Changing a nanobody against a DUF4130 domain-containing protein

The target is a DUF4130 domain-containing protein from Bacillota, and the sequence used here may be only one domain of it. The binder is a nanobody of 126 residues. Structures and binding outcomes alike are computed here, and no assay stands behind any of them. Residues are numbered sequentially along each chain.

Target sequence: MIYLHDGLFDGFLTCIYQHYYGHKATGIFEKASYTPCLFDEVLVIETDTEKARKVYNSIVEKLSEEVYWSVFYTFLANDVNKDCYLLNYIVLAFKMGPSISLLHSHDVVYPVKRLSKKVMSERHRFLGILRFSDIGNCLYAELEPENDILMILSDHFVDRYMNERFIIHDIKREKAIISNLGEWLITDFKLKEKVIFGEKELFFQGLWKRYFESIGIESRSNAKLQQQFVPLKYRKHVVEFHTD

Starting nanobody sequence: QVQLQESGGGLVAAGGSLRLSCAASGNIRYFVGMGWYRQAPGKERELVASITSSGRTKYADSVKGRFTISRDNAKNTVYLAMASLKPEDTAVYYCAALVVAKDDKGGHVSRAYPYWGQGTQVTVSS

A model of the two together, with the target as the first chain:
Amino acid sequence: MIYLHDGLFDGFLTCIYQHYYGHKATGIFEKASYTPCLFDEVLVIETDTEKARKVYNSIVEKLSEEVYWSVFYTFLANDVNKDCYLLNYIVLAFKMGPSISLLHSHDVVYPVKRLSKKVMSERHRFLGILRFSDIGNCLYAELEPENDILMILSDHFVDRYMNERFIIHDIKREKAIISNLGEWLITDFKLKEKVIFGEKELFFQGLWKRYFESIGIESRSNAKLQQQFVPLKYRKHVVEFHTD
Amino acid sequence: QVQLQESGGGLVAAGGSLRLSCAASGNIRYFVGMGWYRQAPGKERELVASITSSGRTKYADSVKGRFTISRDNAKNTVYLAMASLKPEDTAVYYCAALVVAKDDKGGHVSRAYPYWGQGTQVTVSS
């Protein structure tokens, strides 16, 4: 049975739950990346937060947090087979217990350790080399990481730039960290319009409004704020995000 | 429940072009993926091209650079643009799809089913 998920980690964990309590999986893939084989029996698994939590709890309680972090980092890897490697790893881990993390050369363990190490190495590189540009009242950085490292960069840069407004944009995956004085999120992000350099507050207010709409929080802005939002003398100030 | 209807086949001279279309109708919730297969006389059915829900494509080696698969999600239609056609491309071309139906009662778990079109003949004359 091939299981397909929505690309979320909880979706992957839901597939692991279904492997144990439903039909045995022979492969797990992200639906968007799956190359169809019409001979395969395919189930599409909707993310179930309660099932994902049960799997998380089982890994942490019966195995270790080290095993859990190995699973999570490997899930971030840009490898079409990562979820299959993780299925085999988790199945073996529940048979062996927490000592699985010591079996570095085992055929089931090695792919997980290799991908986890690649993800962490890429994170370490970007912690040291990520460059910010001052685009007004906001720091902006962009990257094209091989792996999906945006979330695991957040702890370092949010802490370092607690008193700043910043954006870290993964242009390959079209998403970004948006941070406002220690409050932050990750959201879909496309750079379709130039930002006028020097219009700091108007630019950031526009991004912050998108934040509220993106997470479904209704804007509390009133008519007075809207009247002050774009004075005529500022409308022509648009800055390109990645203009060098 | 789900029907796939091919069109655009026919007779064409070597070096010519054709565009196949496959319109899907019926009780469709969404596509996992779609593709084109072909079967020449006396041969097994083979994959020609496939496209995922994200737009990723795969081609048989024999057609790379000559054929292009694309889709129109709004019309539930997949296309195969065939260029630089050779006599070896002569076959019946089948549209195929993996589909989750609207009336699947699976809730959190939905089965995808394969569907096939009736096929359209493509003949490339020398």
């Amino acid at each position: 049975m091939i299981y397909l998920h929505d690309g979320l980690f909880d979706g992957f964990l839901t597939c692991i739950y279904q492997h144990y309590y439903g039909h045995k999986a022979t492969g797990i893939f992200e639906k968007a990346s799956y190359t169809p084989c019409l001979f395969d029996e395919v189930l599409v698994i909707e993310t179930d937060t309660e099932k994902a939590r049960k799997v998380y709890n089982s890994i942490v309680e019966k195995l270790s947090e080290e095993v859990y972090w190995s699973v999570f980092y490997t899930f971030l890897a840009n490898d079409v087979n990562k979820d299959c490697y993780l299925l085999n790893y988790i199945v073996l881990a529940f048979k062996m217990g927490p000592s699985i993390s010591l079996l570095h050369s085992h055929d089931v363990v090695y792919p997980v350790k290799r991908l986890s190490k690649k993800v962490m190495s890429e994170r370490h590189r970007f912690l040291g080399i990520l460059r910010f540009s001052d685009i007004g009242n906001c720091l902006y950085a962009e990257l094209e990481p091989e792996n999906d490292i945006l979330m695991i960069l957040s702890d370092h840069f949010v802490d370092r730039y607690m008193n700043e407004r910043f954006i870290i944009h993964d242009i390959k995956r079209e998403k970004a960290i948006i941070s406002n004085l220690g409050e932050w999120l990750i959201t879909d992000f496309k750079l379709k319009e130039k930002v006028i350099f020097g219009e700091k507050e108007l630019f950031f207010q526009g991004l912050w409004k998108r934040y509220f709409e993106s997470i479904g929080i209704e804007s509390r802005s009133n008519a007075k704020l809207q009247q002050q939002f774009v004075p005529l003398k500022y409308r022509k100030h648009v800055v390109e995000f990645h203009t060098d | 429940q789900v029907q796939l209807q091919e069109s655009g086949g026919g007779l064409v001279a070597a070096g010519g072009s054709l565009r196949l279309s496959c319109a899907a109708s019926g009780n469709i919730r969404y596509f996992v993926g779609m593709g084109w297969y072909r079967q020449a006389p006396g041969k097994e059915r083979e994959l020609v091209a496939s496209i995922t829900s994200s737009g990723r494509t795969k081609y048989a080696d024999s057609v790379k650079g000559r054929f292009t698969i694309s889709r129109d999600n709004a019309k539930n239609t997949v296309y195969l643009a065939m260029a630089s056609l050779k006599p070896e491309d002569t076959a019946v071309y089948y549209c195929a799809a993996l589909v989750v139906a609207k009336d699947d009662k699976g809730g959190h778990v939905s089965r995808a089913y394969p569907y096939w079109g009736q096929g359209t003949q493509v003949t490339v004359s020398s």

The site on the target combines three surfaces. One is a strand, Val42 to Ile45, with acidic Glu41 and Glu46 at its ends. Beside it lies a loop, Tyr34 to Phe39, that offers greasy Leu38 and Pro36. The third is the end of a helix, Lys31 to Ser33. In the starting model, the binder's CDR3 runs along the strand, pairing backbone to backbone through His108, Ser110 and Ala112, while its Arg111 forms a salt bridge with Glu41. The binder's Leu98, Pro114, Tyr37 and Trp116 rest on Leu38, and its CDR2 reaches the helix end. This starting design is the first template, and a mutant replaces it only when it is predicted to bind better.

Take I51N first, in CDR2. The binder's Ile51 has no steady contact with the target. Does swapping it for a polar Asn favour or disfavour binding? By prediction, it does neither, and the template stays. Asn51 only grazes the target's Pro36. A side chain that meets so little of the target probably has little to give or lose there.

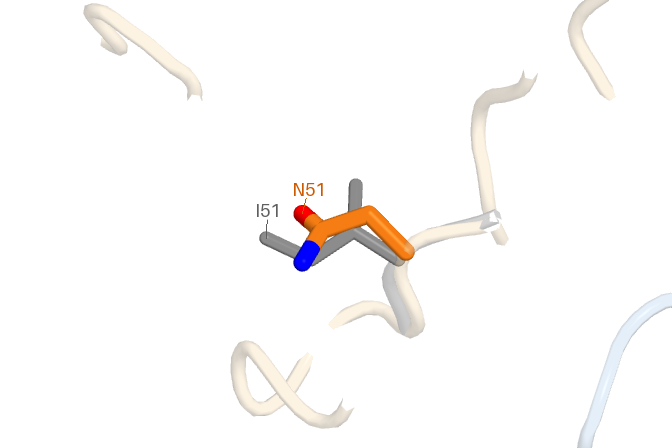
Close-up of I51N, with the old side chain in gray and the new one in orange; no target residue, which would be blue, is close enough to be drawn. Dashes in these pictures mark polar contacts in a single prediction; a bond that most other predictions lack is treated as absent in the text.

Now consider S54G, also in CDR2. Ser54 lies against the target's Ala32, and its side chain hydrogen-bonds to that residue's backbone. Can you tell whether removing the side chain improves or worsens binding? The prediction is a plain improvement, so Gly54 enters the template. Gly54 now bonds backbone to backbone with Ala32. Nearby, the binder's Thr52 gains packing on Ser33 and its Ser53 gains a hydrogen bond to the backbone of Lys31, although Lys58 leaves Thr35. Perhaps the smaller residue lets the loop settle closer to the helix end.

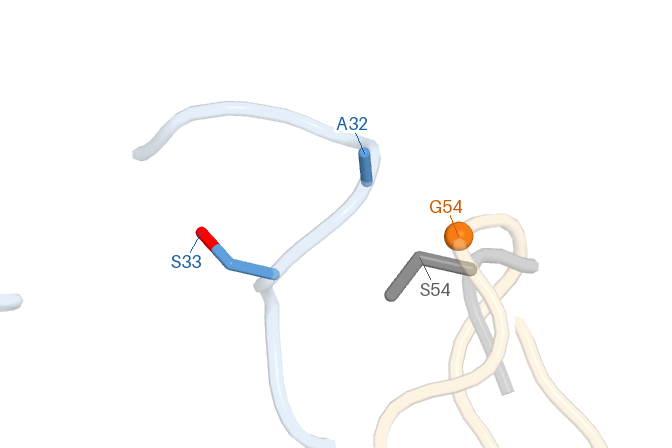
Close-up of S54G, with the target's Ala32 and Ser33.

The next mutant carries two changes, R56S in CDR2 and L98I in CDR3. Arg56 packs on the target's Ser33, and Leu98 packs on Leu38 and Val42. How does the pair change affinity for the target? It probably leaves it unchanged, so the template stands. Ser56 makes no steady contact, while Ile98 touches Pro36, Cys37 and Leu38. Leu and Ile are alike in size and greasiness, which may be why the swap is tolerated, but two opposite effects could also be cancelling out.

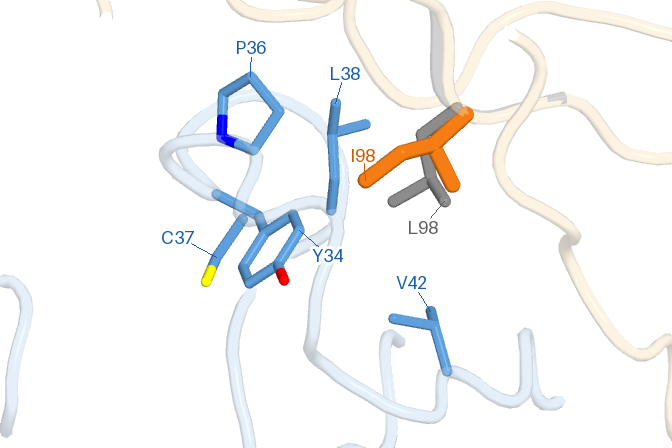
Close-up of L98I, with the target's Tyr34, Pro36, Cys37, Leu38 and Val42.

What if Leu98, still packed on Leu38 and Val42, becomes a much larger aromatic residue, L98W? What is your best estimate: is binding strengthened, weakened or preserved? Weakened, by this prediction, and the template is kept. Trp98 packs only on Pro36. Elsewhere the binder's Val32 leaves Tyr34, Ser53 loses its bond to Lys31 and Pro114 leaves Leu38. The bulk of Trp probably fits this spot poorly.

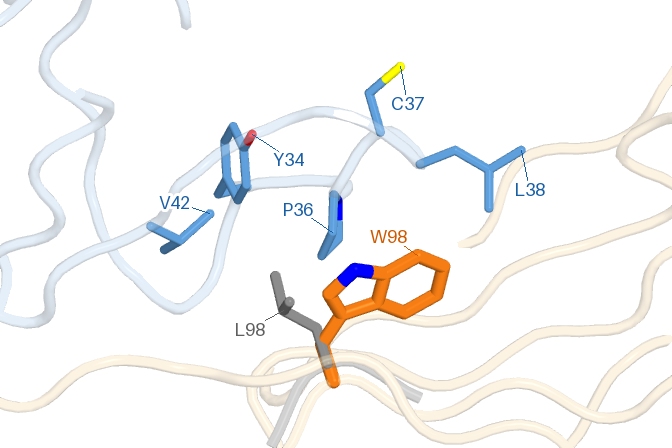
Close-up of L98W, with the target's Tyr34, Pro36, Cys37, Leu38 and Val42.

Further along CDR3, Arg111 forms its salt bridge with the target's Glu41 and packs on Leu43. How does R111F alter the way the binder recognises the target? Recognition is predicted to worsen, and the template remains. Phe111 still packs on Leu43, and Leu98 gains Pro36, but the salt bridge is gone. An uncharged ring cannot answer the acid of Glu41, which is a likely reason for the loss.

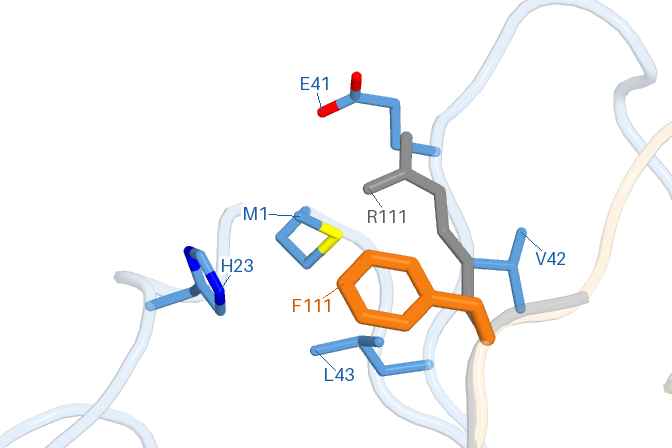
Close-up of R111F, with the target's Met1, His23, Glu41, Val42 and Leu43.

Back at Leu98, which touches Leu38 and Val42, the change is now L98Y. Would you say that it favours or disfavours binding? It is predicted to disfavour it, so Leu98 stays in the template. Yet Tyr98 gains contacts: it packs on Pro36, Cys37, Leu38 and Val42, and its side chain hydrogen-bonds to the backbone of Cys37, Leu38 and Asp40. Only Pro114's packing on Leu38 disappears. The contacts alone do not explain the result, though a large ring may again be a poor fit.

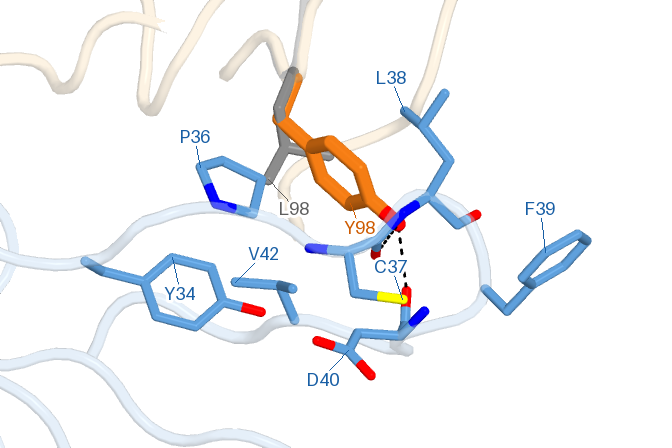
Close-up of L98Y, with the target's Tyr34, Pro36, Cys37, Leu38, Phe39, Asp40 and Val42.

Two changes come together next, Y30F in CDR1 and A97D in CDR3. Tyr30 packs on the target's Lys31 and Val44, while Ala97 just brushes Leu38. Does this mutant improve or worsen binding? It worsens it by a wide margin, according to the prediction, and the template is unchanged. The model cannot place this binder reliably, so no new contacts can be read from it. A charged Asp beside greasy Leu38 is a plausible problem, but nothing here separates the two changes.

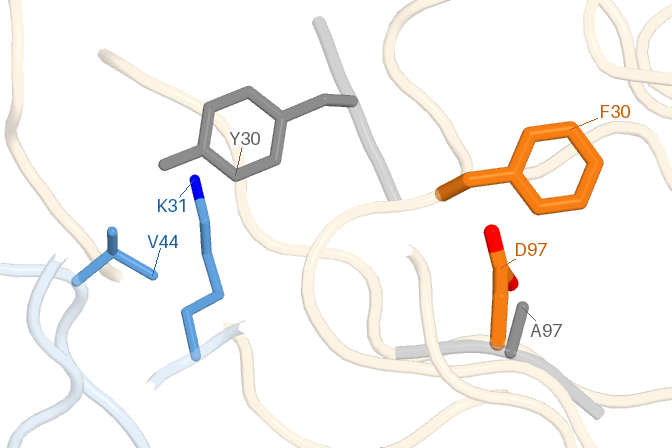
Close-up of Y30F and A97D, with the mutant laid onto the earlier design's pose beside the target's Lys31 and Val44.

In CDR1, Gly33 makes only slight contact with the target's Pro36. How does G33S, which adds a small side chain, change affinity? It probably lowers it, and the template keeps its Gly. The binder's Ser33 does pack on Pro36, but Tyr30 loses Val44, Val32 loses Tyr34 and Ser53 loses its bond to Lys31. The added side chain may crowd the neighbouring loops.

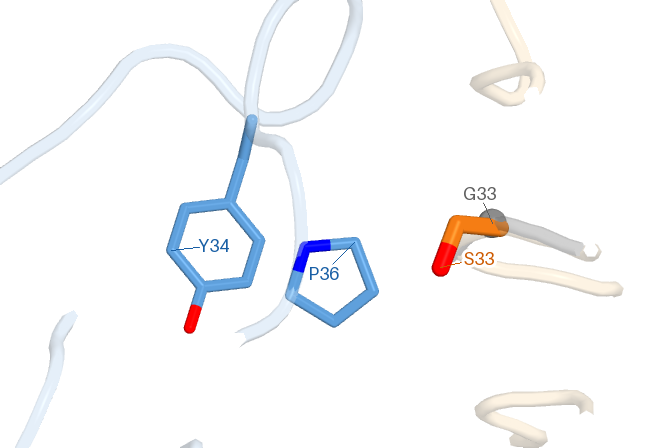
Close-up of G33S, with the target's Tyr34 and Pro36.

The binder's Ser110 sits in the strand pairing, bonded backbone to backbone with Val44. What is your estimate for S110K: is binding stronger, weaker or preserved? Stronger, by this prediction, and Lys110 joins the template. The backbone bond to Val44 remains, while Leu98 trades Val42 for Pro36. Lys carries a positive charge and Glu46 is acidic, so attraction may help, though this mutant's contacts show no salt bridge.

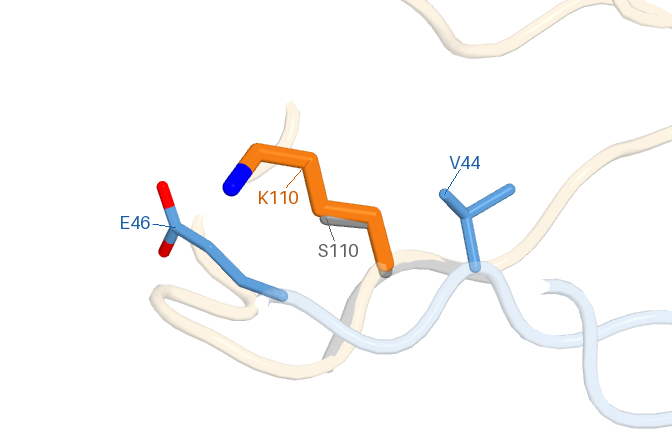
Close-up of S110K, with the target's Val44 and Glu46.

Another pair follows, T52S in CDR2 and A101L in CDR3. Thr52 hydrogen-bonds to the backbone of Ala32 and packs on the target's Ser33 and Tyr34; Ala101 has no steady contact. How does the pair alter recognition of the target? Recognition is predicted to improve, and both changes enter the template. Ser52 keeps the old contacts and adds Thr35. Leu101 still touches nothing steadily. Tyr37 gains a hydrogen bond to the backbone of Leu38, and Arg56 gains Thr35 and Val80. Ser keeps the hydroxyl in a smaller side chain, which may suit the spot, but the credit cannot be divided between the two.

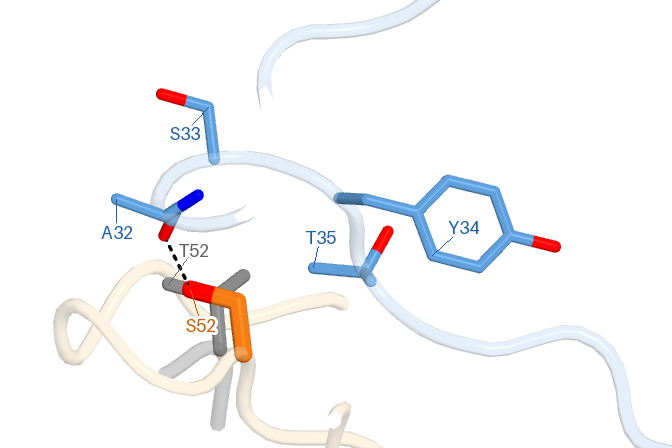
Close-up of T52S, with the target's Ala32, Ser33, Tyr34 and Thr35.

Now K110T and P114Y are made together. Lys110 holds its backbone bond to Val44 and, in this template, a salt bridge with Glu46; Pro114 packs on Leu38. Does the mutant favour or disfavour binding? It is predicted to disfavour it strongly, so neither change is kept. The binder docks in a different pose. Thr110 barely meets the target's Thr26, while Tyr114 packs on Phe29, Tyr34, Leu38 and Val80, with hydrogen bonds to Thr35 and, from its backbone, to Asn81. A bulky Tyr in place of compact Pro may upset the original fit, but this pair alone cannot prove it.

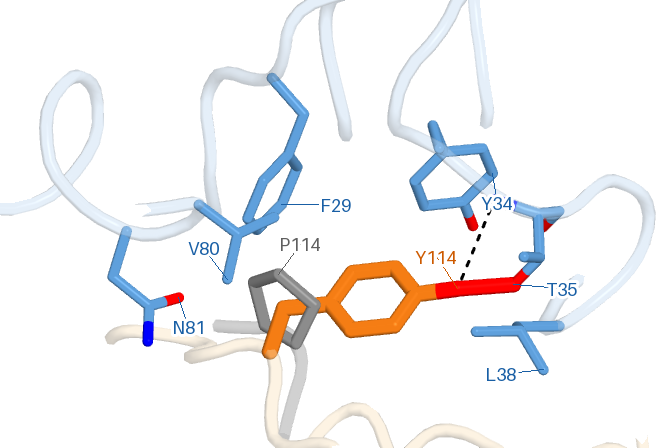
Close-up of P114Y, with the old binder laid onto the new pose beside the target's Phe29, Tyr34, Thr35, Leu38, Val80 and Asn81.

Arg56 now packs on the target's Ser33, Thr35 and Val80. Can you tell whether R56I, which removes the charge, improves or worsens binding? Neither; it is predicted to be neutral, and the template keeps Arg. Ile56 holds on to Ser33 and Thr35 but loses Val80. No acidic partner is listed for Arg56, so its charge may matter little.

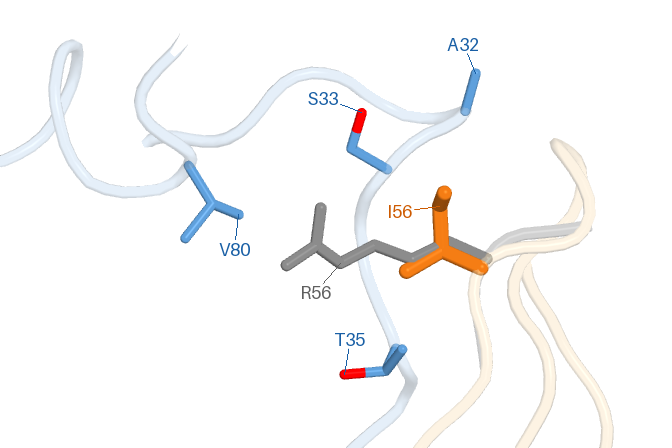
Close-up of R56I, with the target's Ala32, Ser33, Thr35 and Val80.

What of K110T by itself, with Lys110 again bonded to Val44 and bridged to Glu46? How does it change affinity? It probably leaves it about the same, and the template stands. Thr110 keeps the backbone bond but loses the salt bridge, and Ser53 loses its bond to Lys31. The charge at 110 therefore seems to add little here. It also makes P114Y, alone or in combination, the likelier source of the earlier large loss.

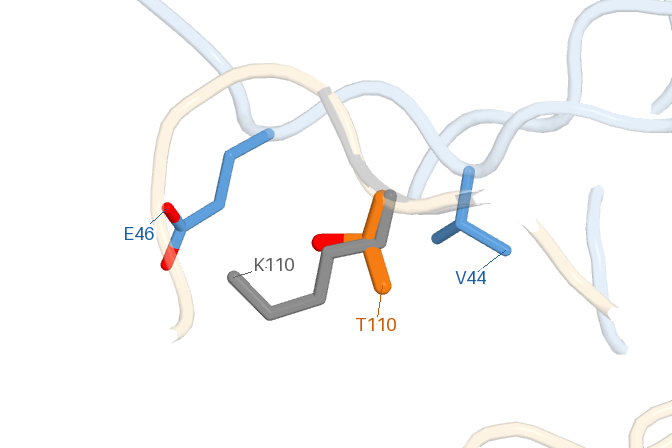
Close-up of K110T, with the target's Val44 and Glu46.

Arg56, touching Ser33, Thr35 and Val80, is next replaced by an aromatic residue, R56F. Is binding strengthened, weakened or preserved? Preserved, by this prediction, and the template does not change. Phe56 packs only on the target's Ser33. Position 56 probably sits where side chains of many kinds are tolerated.

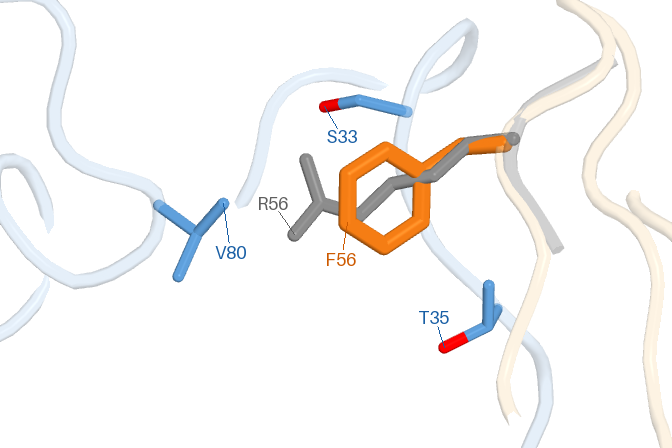
Close-up of R56F, with the target's Ser33, Thr35 and Val80.

The last mutant joins V32I in CDR1 to G107P in CDR3. Val32 packs on the target's Leu4 and Tyr34, and Gly107 just reaches Glu46. How does the pair alter recognition? It is predicted to stay unchanged, so the template is final. Ile32 adds Lys31 to its contacts, and Pro107 still only skims Glu46. Ser50 leaves Pro36, and the hydrogen bonds from Ser53 to Lys31 and from the side chain of His108 to Glu46 vanish. Val and Ile are both greasy and close in size, which may explain the tolerance at 32.

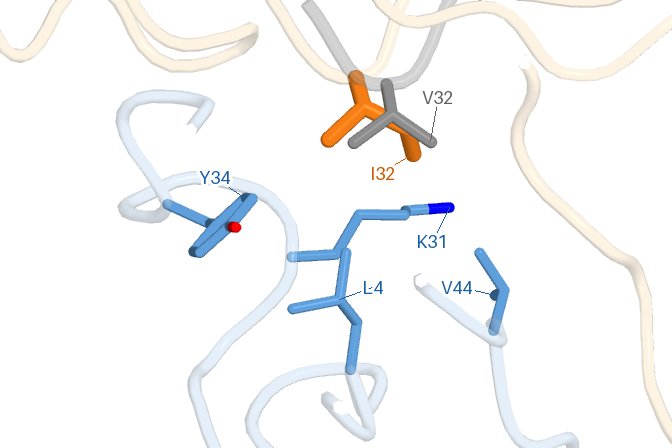
Close-up of V32I, with the target's Leu4, Lys31, Tyr34 and Val44.

The best design overall is thus the template carrying S54G, S110K, T52S and A101L, predicted to bind far better than the starting nanobody.

Final nanobody sequence: QVQLQESGGGLVAAGGSLRLSCAASGNIRYFVGMGWYRQAPGKERELVASISSGGRTKYADSVKGRFTISRDNAKNTVYLAMASLKPEDTAVYYCAALVVLKDDKGGHVKRAYPYWGQGTQVTVSS

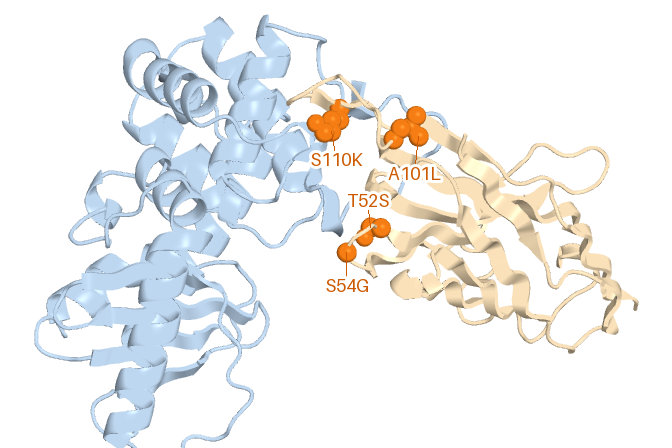
The whole final complex, with the target in pale blue, the binder in pale orange and the side chains that differ from the start as orange spheres.

What, then, does this target want from a binder? The predictions favor a CDR3 that pairs its backbone with the strand from Val42 to Glu46, through binder positions 108, 110 and 112. At 110, Lys is predicted to beat Ser, yet Thr does about as well as Lys in the later template, so a salt bridge to Glu46 looks optional. At 111, Arg is favored over Phe, though the final model shows it packing on Leu43 without the bridge to Glu41. Leu38 and Pro36 call for a greasy, medium-sized side chain at 98: Leu serves, Ile appears tolerated, and Trp and Tyr are best avoided. Pro114 also rests on Leu38 and is probably best left alone.

At the helix end, the predictions favor Gly at 54, and a small hydroxyl residue at 52 fits well, though the gain from Ser52 was never separated from that of Leu101. Gly33 is better left without a side chain. Position 56 is permissive, and Val32 appears to accept Ile. Changing Tyr30 and Ala97 together is a predicted hazard, with the culprit unknown. Above all, more contacts do not guarantee better predicted binding, as Tyr98 shows.